Tuning a nanobody against plant ATG8B

The starting design is a nanobody that rests its CDR2 loop against autophagy-related protein 8B (ATG8B) of land plants. All structures and binding changes here are computed by a model, not measured.

Target sequence: MAKSSFKLDHTLERRQAEANRIREKYSDRIPVIVEKAERSDIPDIDKKKYLVPADLTVGQFVYVVRKRIKLSPEKAIFIFVKNTLPPTAALMSAIYEENKDEDGFLYMTYSGENTFGLL

Starting nanobody: EVQLVESGGGLVQPGGSLRLSCAASGFTFSSYTVAWFRQAPGKEREFVAESSKDWPPMYGASVVGRFTMSRDDSKNTVYLQMNSLRAEDTAVYYCAAHGEGSASNRYRYWGQGTLVTVSS

Computed backbone of the complex, before any changes:
Amino acid sequence: MAKSSFKLDHTLERRQAEANRIREKYSDRIPVIVEKAERSDIPDIDKKKYLVPADLTVGQFVYVVRKRIKLSPEKAIFIFVKNTLPPTAALMSAIYEENKDEDGFLYMTYSGENTFGLL
Amino acid sequence: EVQLVESGGGLVQPGGSLRLSCAASGFTFSSYTVAWFRQAPGKEREFVAESSKDWPPMYGASVVGRFTMSRDDSKNTVYLQMNSLRAEDTAVYYCAAHGEGSASNRYRYWGQGTLVTVSS
């Protein structure tokens, strides 16, 4: 599994403090880190941190990421949580509770291929 | 004297598009989270979109994929581009802002609203 650049750039203590502040201030939102999978030629994302309404589905959030990276309509995007494709109909709140990191963020990785390179 | 003024509402046919504006005065818009909410008759107020300097725009489940929020800090104005409108989008649309550092997701400033009607 490739290491998150966000985790490499910030200590666990600082990441925990930030996630705690976010959850206190925005209790109806989910803090999500979105990063590109290594070796994918899909466009880079310009912002990694997202504040996601708890009632969005995974598929609806994938659409937001798609628009953020300005992906051509004919190209696919896949978003992974812990190297697994979550169900598109699942709520982001459910994915968060089952998969949040010890620091309090949910980490998601996007790729142009349905084969995550570290799977 | 903080004021938020929405504009751009009107009558539009299903499948059509409309762009709402919200101009602010009396405070620095760039320091605030700004959001759009809507309320249809007999329904609770519904989250539509939000944006801040620190976070990419985000949308409510009922409008994601159809609506786009943007900001023009030089005009102290935010916009809501509404595409592929449906009858269920008929509502009064409100612009709202919340204070920096709030411990809750409560919006402190609200506009008076602009009516959007989607009808054949």
């Amino acid at each position: 599994m490739a290491k998150s650049s966000f985790k490499l750039d910030h200590t666990l203590e600082r990441r925990q403090a930030e996630a705690n502040r976010i959850r206190e201030k925005y209790s109806d939102r989910i803090p999500v880190i979105v990063e590109k999978a290594e070796r994918s030629d899909i466009p880079d994302i310009d912002k990694k941190k997202y504040l996601v309404p708890a009632d969005l589905t995974v598929g609806q959030f994938v659409y937001v990421v798609r628009k953020r990276i300005k992906l051509s309509p004919e190209k696919a995007i896949f978003i992974f949580v812990k190297n697994t494709l979550p169900p598109t109909a699942a709520l982001m709140s459910a994915i968060y509770e089952e998969n949040k990191d010890e620091d309090g963020f949910l980490y998601m990785t996007y790729s142009g291929e349905n084969t995550f390179g570290l799977l | 004297e903080v004021q938020l003024v929405e504009s751009g509402g009107g009558l539009v046919q299903p499948g059509g598009s409309l762009r709402l504006s919200c101009a602010a005065s009396g405070f620095t818009f760039s320091s605030y989270t700004v959001a759009w909410f809507r309320q249809a008759p007999g329904k609770e107020r519904e989250f539509v979109a939000e944006s801040s300097k620190d976070w990419p725009p985000m949308y409510g489940a009922s409008v994601v994929g159809r609506f786009t929020m943007s900001r023009d800090d030089s005009k102290n104005t935010v916009y809501l581009q509404m595409n592929s409108l449906r009858a269920e989008d008929t509502a009064v649309y409100y612009c709202a802002a919340h204070g920096e550092g709030s411990a809750s997701n409560r919006y402190r400033y609200w506009g008076q609203g602009t009516l959007v009607t989607v009808s054949s």

Numbering is sequential along each chain, not by an antibody scheme. Binder Trp55 lies against target Ile22, Lys49, Tyr50 and Leu51, and binder Met58 against target Val52, Pro53, Phe61 and Val64. Binder Pro56 sits between them, binder Glu50 pairs with target Arg29, and the framework meets target Gln60. All substitutions are in the binder, and each variant is built on and compared with the baseline, the best design so far.

1. In CDR3, Gly101 grazes target Lys25, and Ala103 target Glu24 and Lys25. What's the verdict on p.Gly101Ser + p.Ala103Thr? Unfavourable, with weaker predicted binding. Ser101 finds no lasting partner and Thr103 only brushes target Lys25, changes that hardly explain the loss.

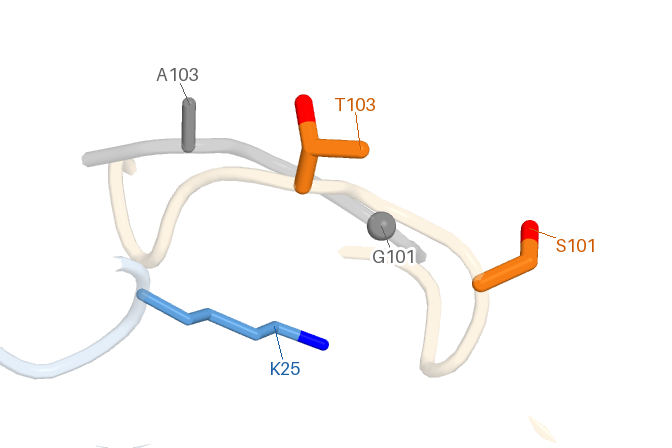
Substitutions p.Gly101Ser + p.Ala103Thr, with old side chains gray, new ones orange and target Lys25 blue. These views use one predicted model apiece and draw its polar contacts as dashes; only those that persist from model to model count as bonds in the text.

2. Trp55 lies against target Ile22 and Lys49 to Leu51, and Pro56 against target Lys47, Tyr50 and Arg68. After p.Trp55Val + p.Pro56Gln, does the nanobody bind more or less avidly? Far less avidly, the model predicts. No reliable placement emerges, perhaps partly because valine cannot replace tryptophan's broad ring.

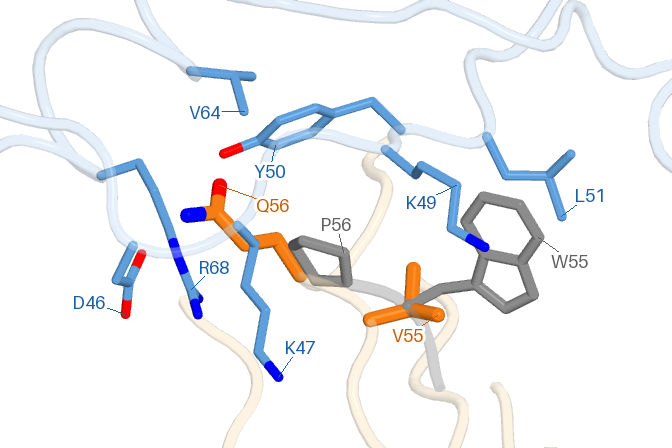
Variant p.Trp55Val + p.Pro56Gln laid onto the earlier pose, near target Lys47, Tyr50, Leu51 and Arg68.

3. Pro56 meets target Lys47, Tyr50 and Arg68, while Ser102 has no regular partner. How does p.Pro56Tyr + p.Ser102Thr change binding? It severely erodes predicted binding. The complex cannot be modelled with confidence; tyrosine may be too bulky for position 56.

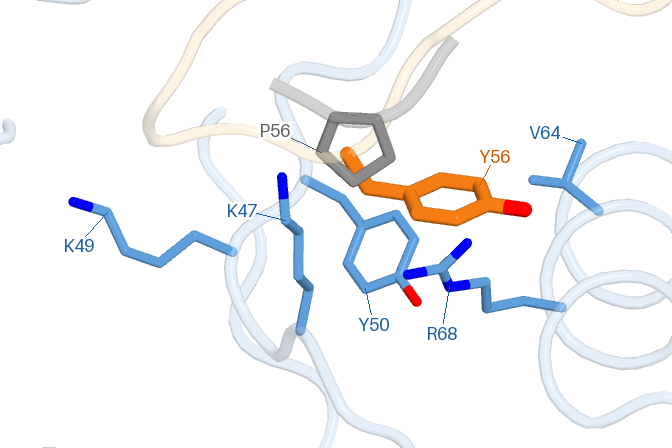
Substitution p.Pro56Tyr with target Lys47, Tyr50 and Arg68.

4. Glu50 forms a salt bridge with target Arg29, and Pro57 skims target Val64 and Arg68. What's the verdict on p.Glu50Asp + p.Pro57Glu? Favourable: predicted binding improves greatly, and this becomes the baseline. Asp50 keeps the bridge, Glu57 adds one to target Arg68, and binder Glu100 now pairs with target Lys25 and meets target Tyr26. Better matching of this basic surface probably helps, though neither substitution is tested alone.

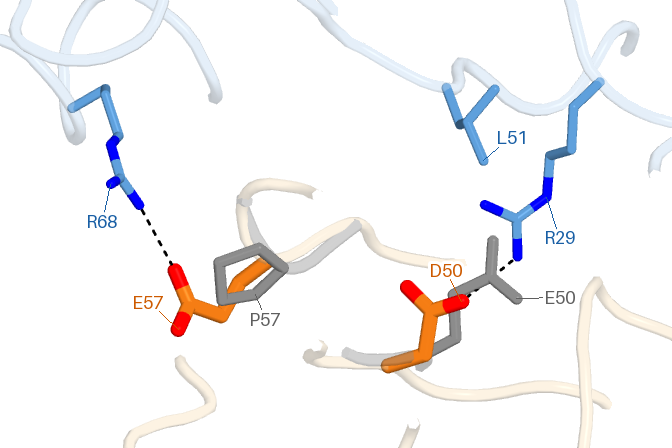
Substitutions p.Glu50Asp + p.Pro57Glu with target Arg29, Leu51 and Arg68.

5. Tyr59 brushes target Pro53, Leu56, Val64 and Lys67; Glu100 bridges to target Lys25 and meets target Tyr26. After p.Tyr59Asn + p.Glu100Leu, is binding more or less avid? Apparently neither; predicted binding is about the same, and the baseline stays. Leu100 makes a backbone hydrogen bond to target Lys25. The salt bridges from binder positions 57 and 100 vanish, perhaps offset by new contacts such as binder Phe47 against target Arg29.

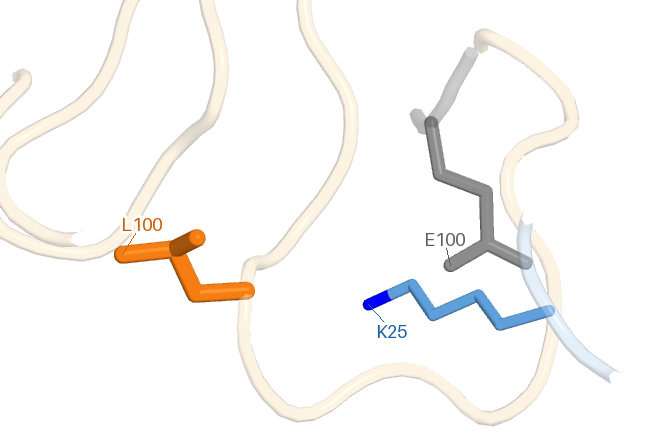
Substitution p.Glu100Leu with target Lys25, the old binder laid onto the new pose.

6. Pro56 rests on target Lys47, Tyr50 and Arg68, His98 lacks a stable contact, and Glu100 engages target Lys25 and Tyr26. How does p.Pro56Ser + p.His98Gln + p.Glu100Asp change binding? It boosts predicted binding, and all are carried forward. Ser56 makes a backbone-to-backbone hydrogen bond with target Lys49, Gln98 hydrogen-bonds to target Tyr26, and Asp100 merely grazes target Lys25. Unlike proline, serine has a backbone NH, which may help it pair with the target strand.

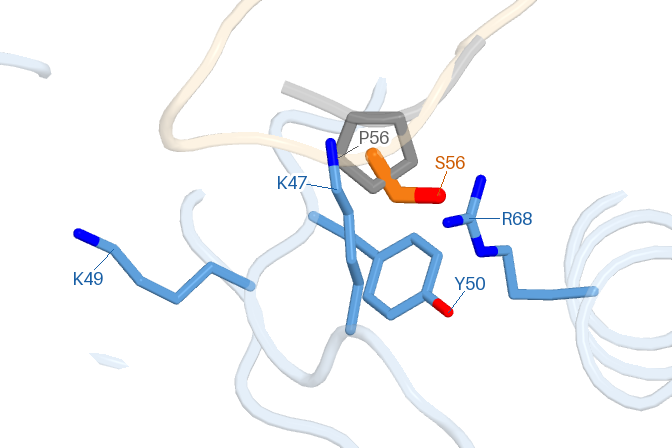
Substitution p.Pro56Ser with target Lys47, Lys49, Tyr50 and Arg68.

7. Asp54 skims target Lys49, and Trp55's contacts now extend to target Pro31 and Phe105. What's the verdict on p.Asp54Gly + p.Trp55Ile? Unfavourable, with much weaker predicted binding. Ile55 retains only target Lys49 and Leu51, suggesting that a smaller hydrophobic side chain underfills the pocket.

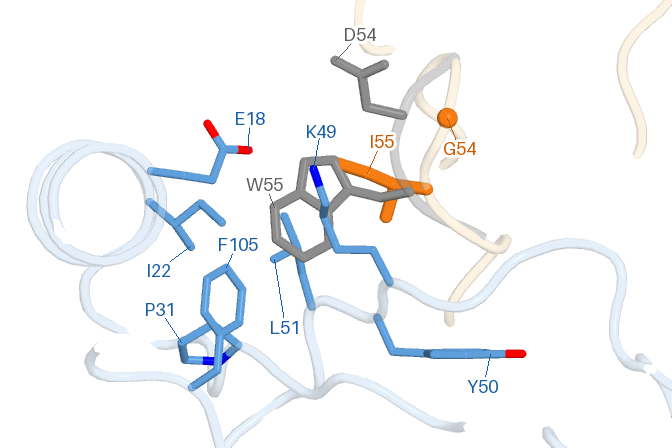
Substitutions p.Asp54Gly + p.Trp55Ile with target Ile22, Pro31, Lys49, Leu51 and Phe105.

8. Ser56 pairs with the backbone of target Lys49; Asn105 hydrogen-bonds to that of target Lys25 and lies against target Tyr26. After p.Ser56Leu + p.Asn105Val, is binding more or less avid? Much less avid, by prediction. Leu56 keeps its backbone bond and reaches target Arg68, while Val105 loses its hydrogen bond and the tyrosine contact. Those losses, or crowding around Leu56, could be responsible.

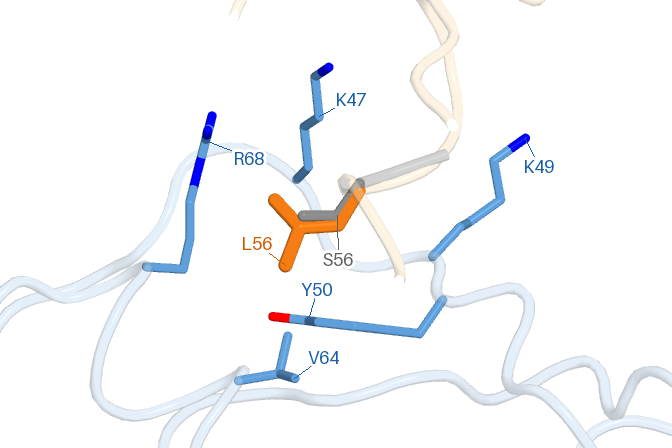
Substitution p.Ser56Leu with target Lys47, Lys49, Tyr50 and Arg68.

9. Asp50 bridges to target Arg29, while Asp100 and Ser104 brush target Lys25. How does p.Asp50Glu + p.Asp100Glu + p.Ser104Thr change binding? It erodes predicted binding. Glu50 keeps the bridge, Thr104 stays peripheral and Glu100 has no steady partner. Shorter acids may fit better, but the contacts reveal little.

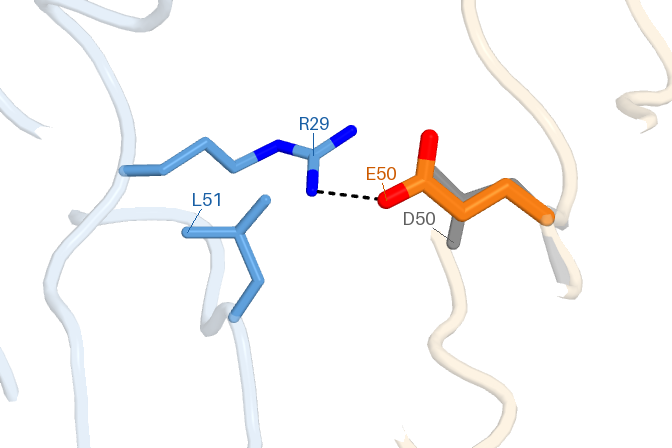
Substitution p.Asp50Glu with target Arg29 and Leu51.

10. Gly99 grazes target Lys25, and Asn105 engages target Lys25 and Tyr26. What's the verdict on p.Gly99Asp + p.Asn105Tyr? Unfavourable: computed binding weakens. Tyr105 still meets target Lys25 but loses the hydrogen bond and target Tyr26, which may outweigh a new bond from binder Gln98 to that lysine.

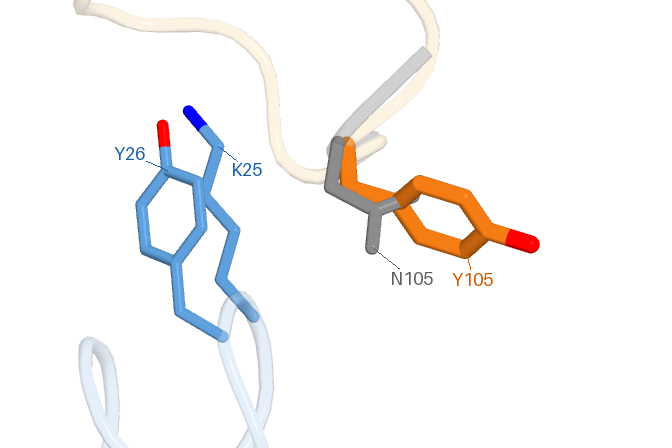
Substitution p.Asn105Tyr with target Lys25 and Tyr26.

11. Gln98 hydrogen-bonds to target Tyr26, Ser104 skims target Lys25, and Asn105 contacts both. After p.Gln98Leu + p.Ser104Arg + p.Asn105Trp, is binding more or less avid? Far less avid in the model. Trp105 covers both target residues without hydrogen bonding, while Leu98 and Arg104 hold nothing steadily. Bulk seems a poor replacement for polar contacts here.

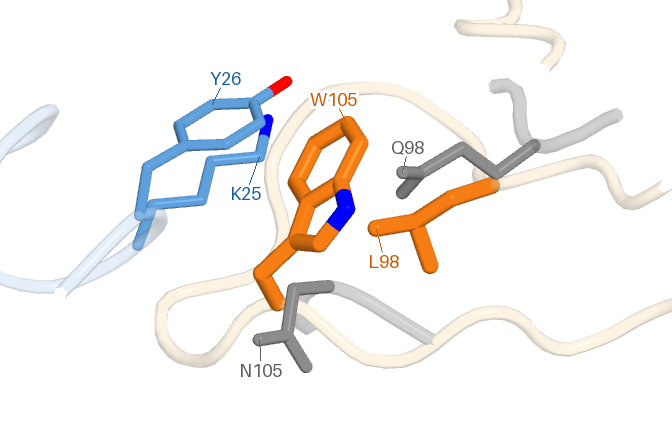
Substitutions p.Gln98Leu + p.Asn105Trp with target Lys25 and Tyr26.

12. Glu57 pairs with target Arg68, and Ser104 lightly touches target Lys25. How does p.Glu57Gln + p.Ser104Tyr change binding? It sharply erodes predicted binding. Uncharged Gln57 cannot keep the salt bridge, Tyr104 finds no partner, and binder Asn105 leaves target Tyr26. The charge may matter, but variant 5 loses that bridge without net cost, so a disturbed CDR3 may also contribute.

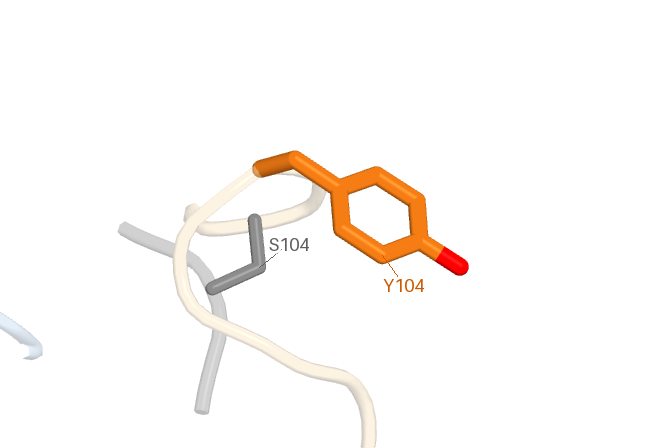
Substitution p.Ser104Tyr, the old binder laid onto the new pose, with no target residue near enough to draw.

13. Trp55 occupies its pocket, Met58 spans target Tyr50 to Pro53, Phe61 and Val64, and Ser102's backbone bonds to target Lys25. What's the verdict on p.Trp55Val + p.Met58Leu + p.Ser102Gln? Unfavourable, with far weaker predicted binding. The model finds no convincing pose, plausibly because both hydrophobic anchors change together.

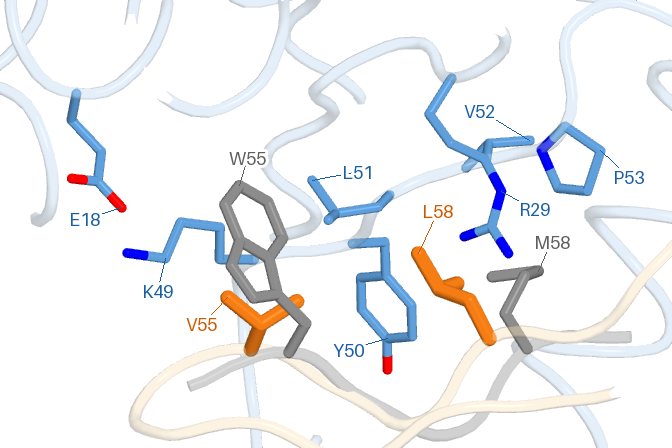
Substitutions p.Trp55Val + p.Met58Leu with target Lys49 through Pro53.

14. Ser56 lies against target Lys47 and Tyr50 and bonds to target Lys49; Ser104 grazes target Lys25. After p.Ser56Ala + p.Ser104Thr, is binding more or less avid? More avid, the model suggests, making this the baseline. Ala56 keeps those contacts and adds target Arg68, while binder Gln98 and Asp100 gain hydrogen bonds to target Lys25. Thr104 remains peripheral, so a well-fitting methyl at position 56 is a plausible but unproven cause.

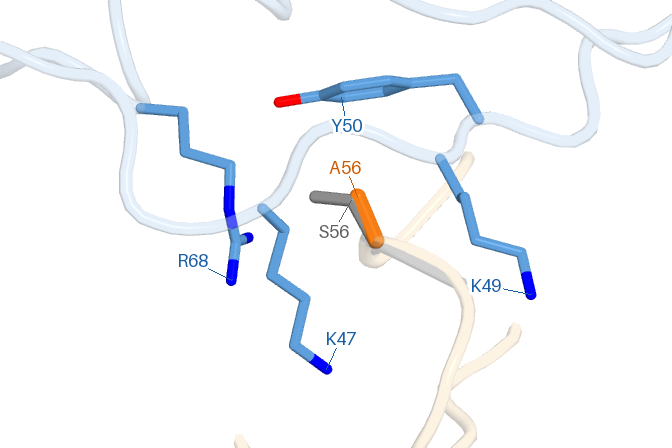
Substitution p.Ser56Ala with target Lys47, Lys49, Tyr50 and Arg68.

15. Thr104 brushes target Lys25, Asn105 rests on target Lys25 and Tyr26, and Tyr107 has no lasting contact. How does p.Thr104Lys + p.Asn105Leu + p.Tyr107Phe change binding? It erodes predicted binding. Leu105 keeps only target Tyr26, and binder Gln98 loses its hydrogen bonds, suggesting a disrupted polar network.

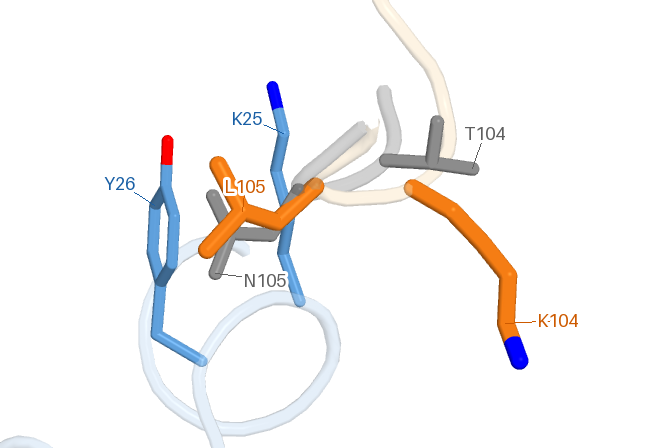
Substitutions p.Thr104Lys + p.Asn105Leu with target Lys25 and Tyr26.

16. Asp54 skims target Lys49, while Gly99 and Ala103 skim target Lys25. What's the verdict on p.Asp54Tyr + p.Gly99Ser + p.Ala103Arg? Neutral. Predicted binding is essentially unchanged, and the baseline stays. Tyr54 and Arg103 remain marginal, and a backbone bond from Ser99 to target Lys25 may compensate for one lost by binder Asp100.

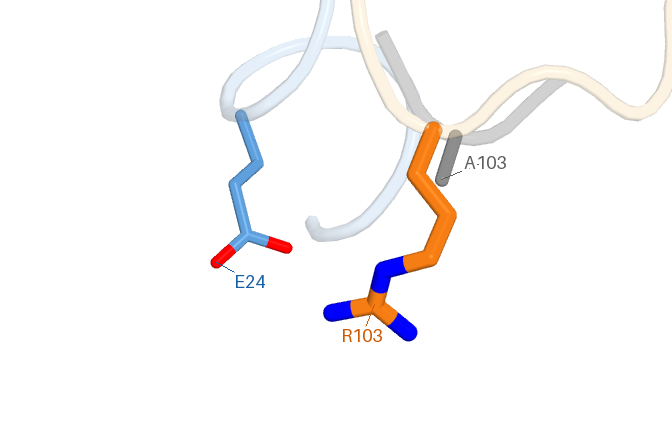
Substitution p.Ala103Arg with target Glu24.

17. Trp55 fills its pocket, Gln98 hydrogen-bonds to target Lys25 and Tyr26, and Asp100's backbone bonds to that lysine. After p.Trp55Met + p.Gln98Asp + p.Asp100Trp, is binding more or less avid? Far less avid, as computed. Met55 misses target Ile22, Pro31, Tyr50 and Phe105, and Asp98 disengages. Trp100 settles against target Lys25 and Tyr26, apparently too little compensation.

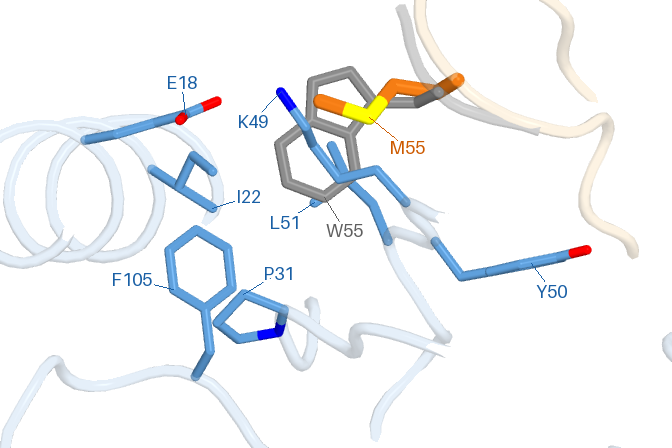
Substitution p.Trp55Met with target Ile22, Pro31, Leu51 and Phe105.

18. Ser102's backbone bonds to target Lys25, which Ala103 grazes. How does p.Ser102Thr + p.Ala103Met change binding? It erodes predicted binding. Thr102 loses the bond, and Met103 only brushes target Tyr26. Binder Trp55 and Met58 also shed contacts, hinting that CDR3 influences how CDR2 sits.

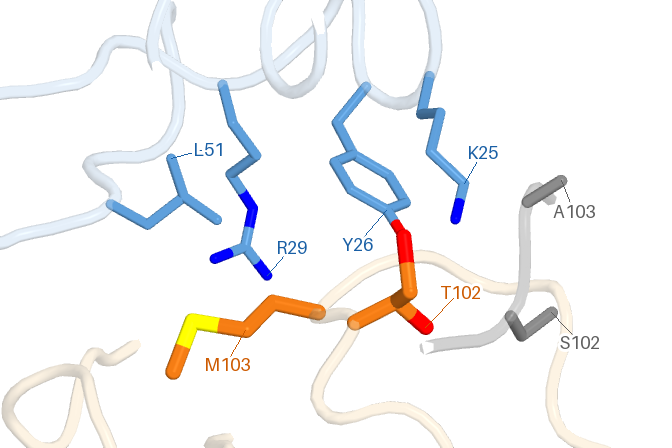
Substitutions p.Ser102Thr + p.Ala103Met with target Lys25, Tyr26 and Arg29, the old binder laid onto the new pose.

19. Asp50 bridges to target Arg29, Asp54 skims target Lys49, and Asn105 meets target Lys25 and Tyr26. What's the verdict on p.Asp50Ile + p.Asp54Lys + p.Asn105Ser? Unfavourable, with weaker predicted binding. Ile50 forfeits the bridge, Lys54 approaches the similarly charged target Arg21, and Ser105 keeps only target Tyr26. Poorer charge matching probably contributes.

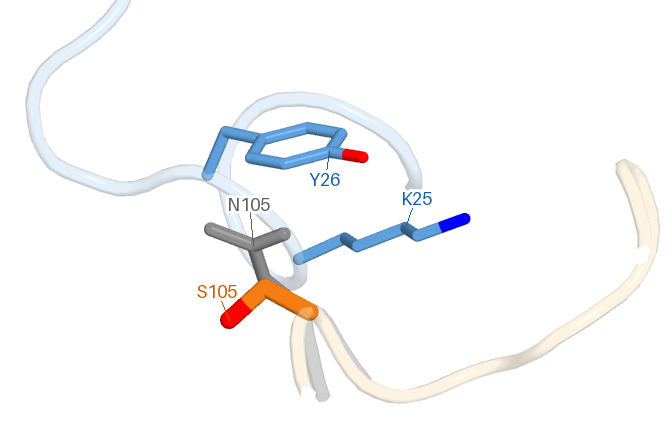
Substitution p.Asn105Ser with target Lys25 and Tyr26.

The best design is variant 14, with a confidently modelled interface and far better predicted binding than the start. It carries p.Glu50Asp + p.Pro56Ala + p.Pro57Glu + p.His98Gln + p.Glu100Asp + p.Ser104Thr.

Final nanobody: EVQLVESGGGLVQPGGSLRLSCAASGFTFSSYTVAWFRQAPGKEREFVADSSKDWAEMYGASVVGRFTMSRDDSKNTVYLQMNSLRAEDTAVYYCAAQGDGSATNRYRYWGQGTLVTVSS

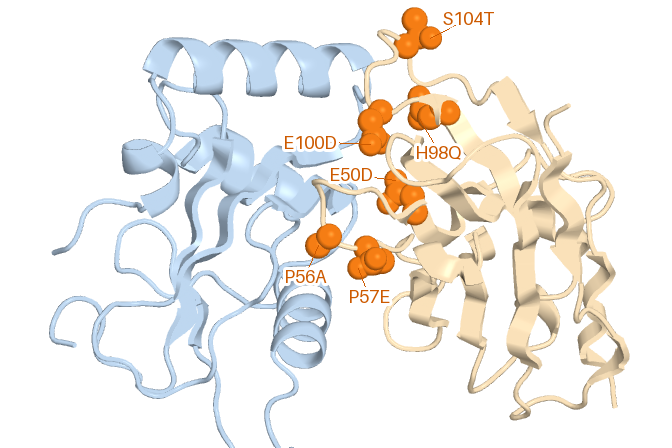
The final complex, with the target pale blue, the binder pale orange and side chains that differ from the start as orange spheres.

What does ATG8B want from a binder? Because substitutions come in groups, each preference is an inference. The predictions favour hydrophobic anchors in CDR2: tryptophan at 55, reaching target Ile22, Pro31, Leu51 and Phe105, and methionine at 58, against target Val52, Pro53 and Phe61. Between them, position 56 does best with a small residue, such as alanine, whose backbone can pair with target Lys49. Flanking acids, binder Asp50 and Glu57, complement target Arg29 and Arg68.

In CDR3, the predictions favour polar Gln98, Asp100, Ser102 and Asn105, gathered around target Lys25 and Tyr26. They disfavour shrinking binder Trp55, adding bulk at 56, making 98 or 105 hydrophobic, and bringing positive charge close to target Arg21.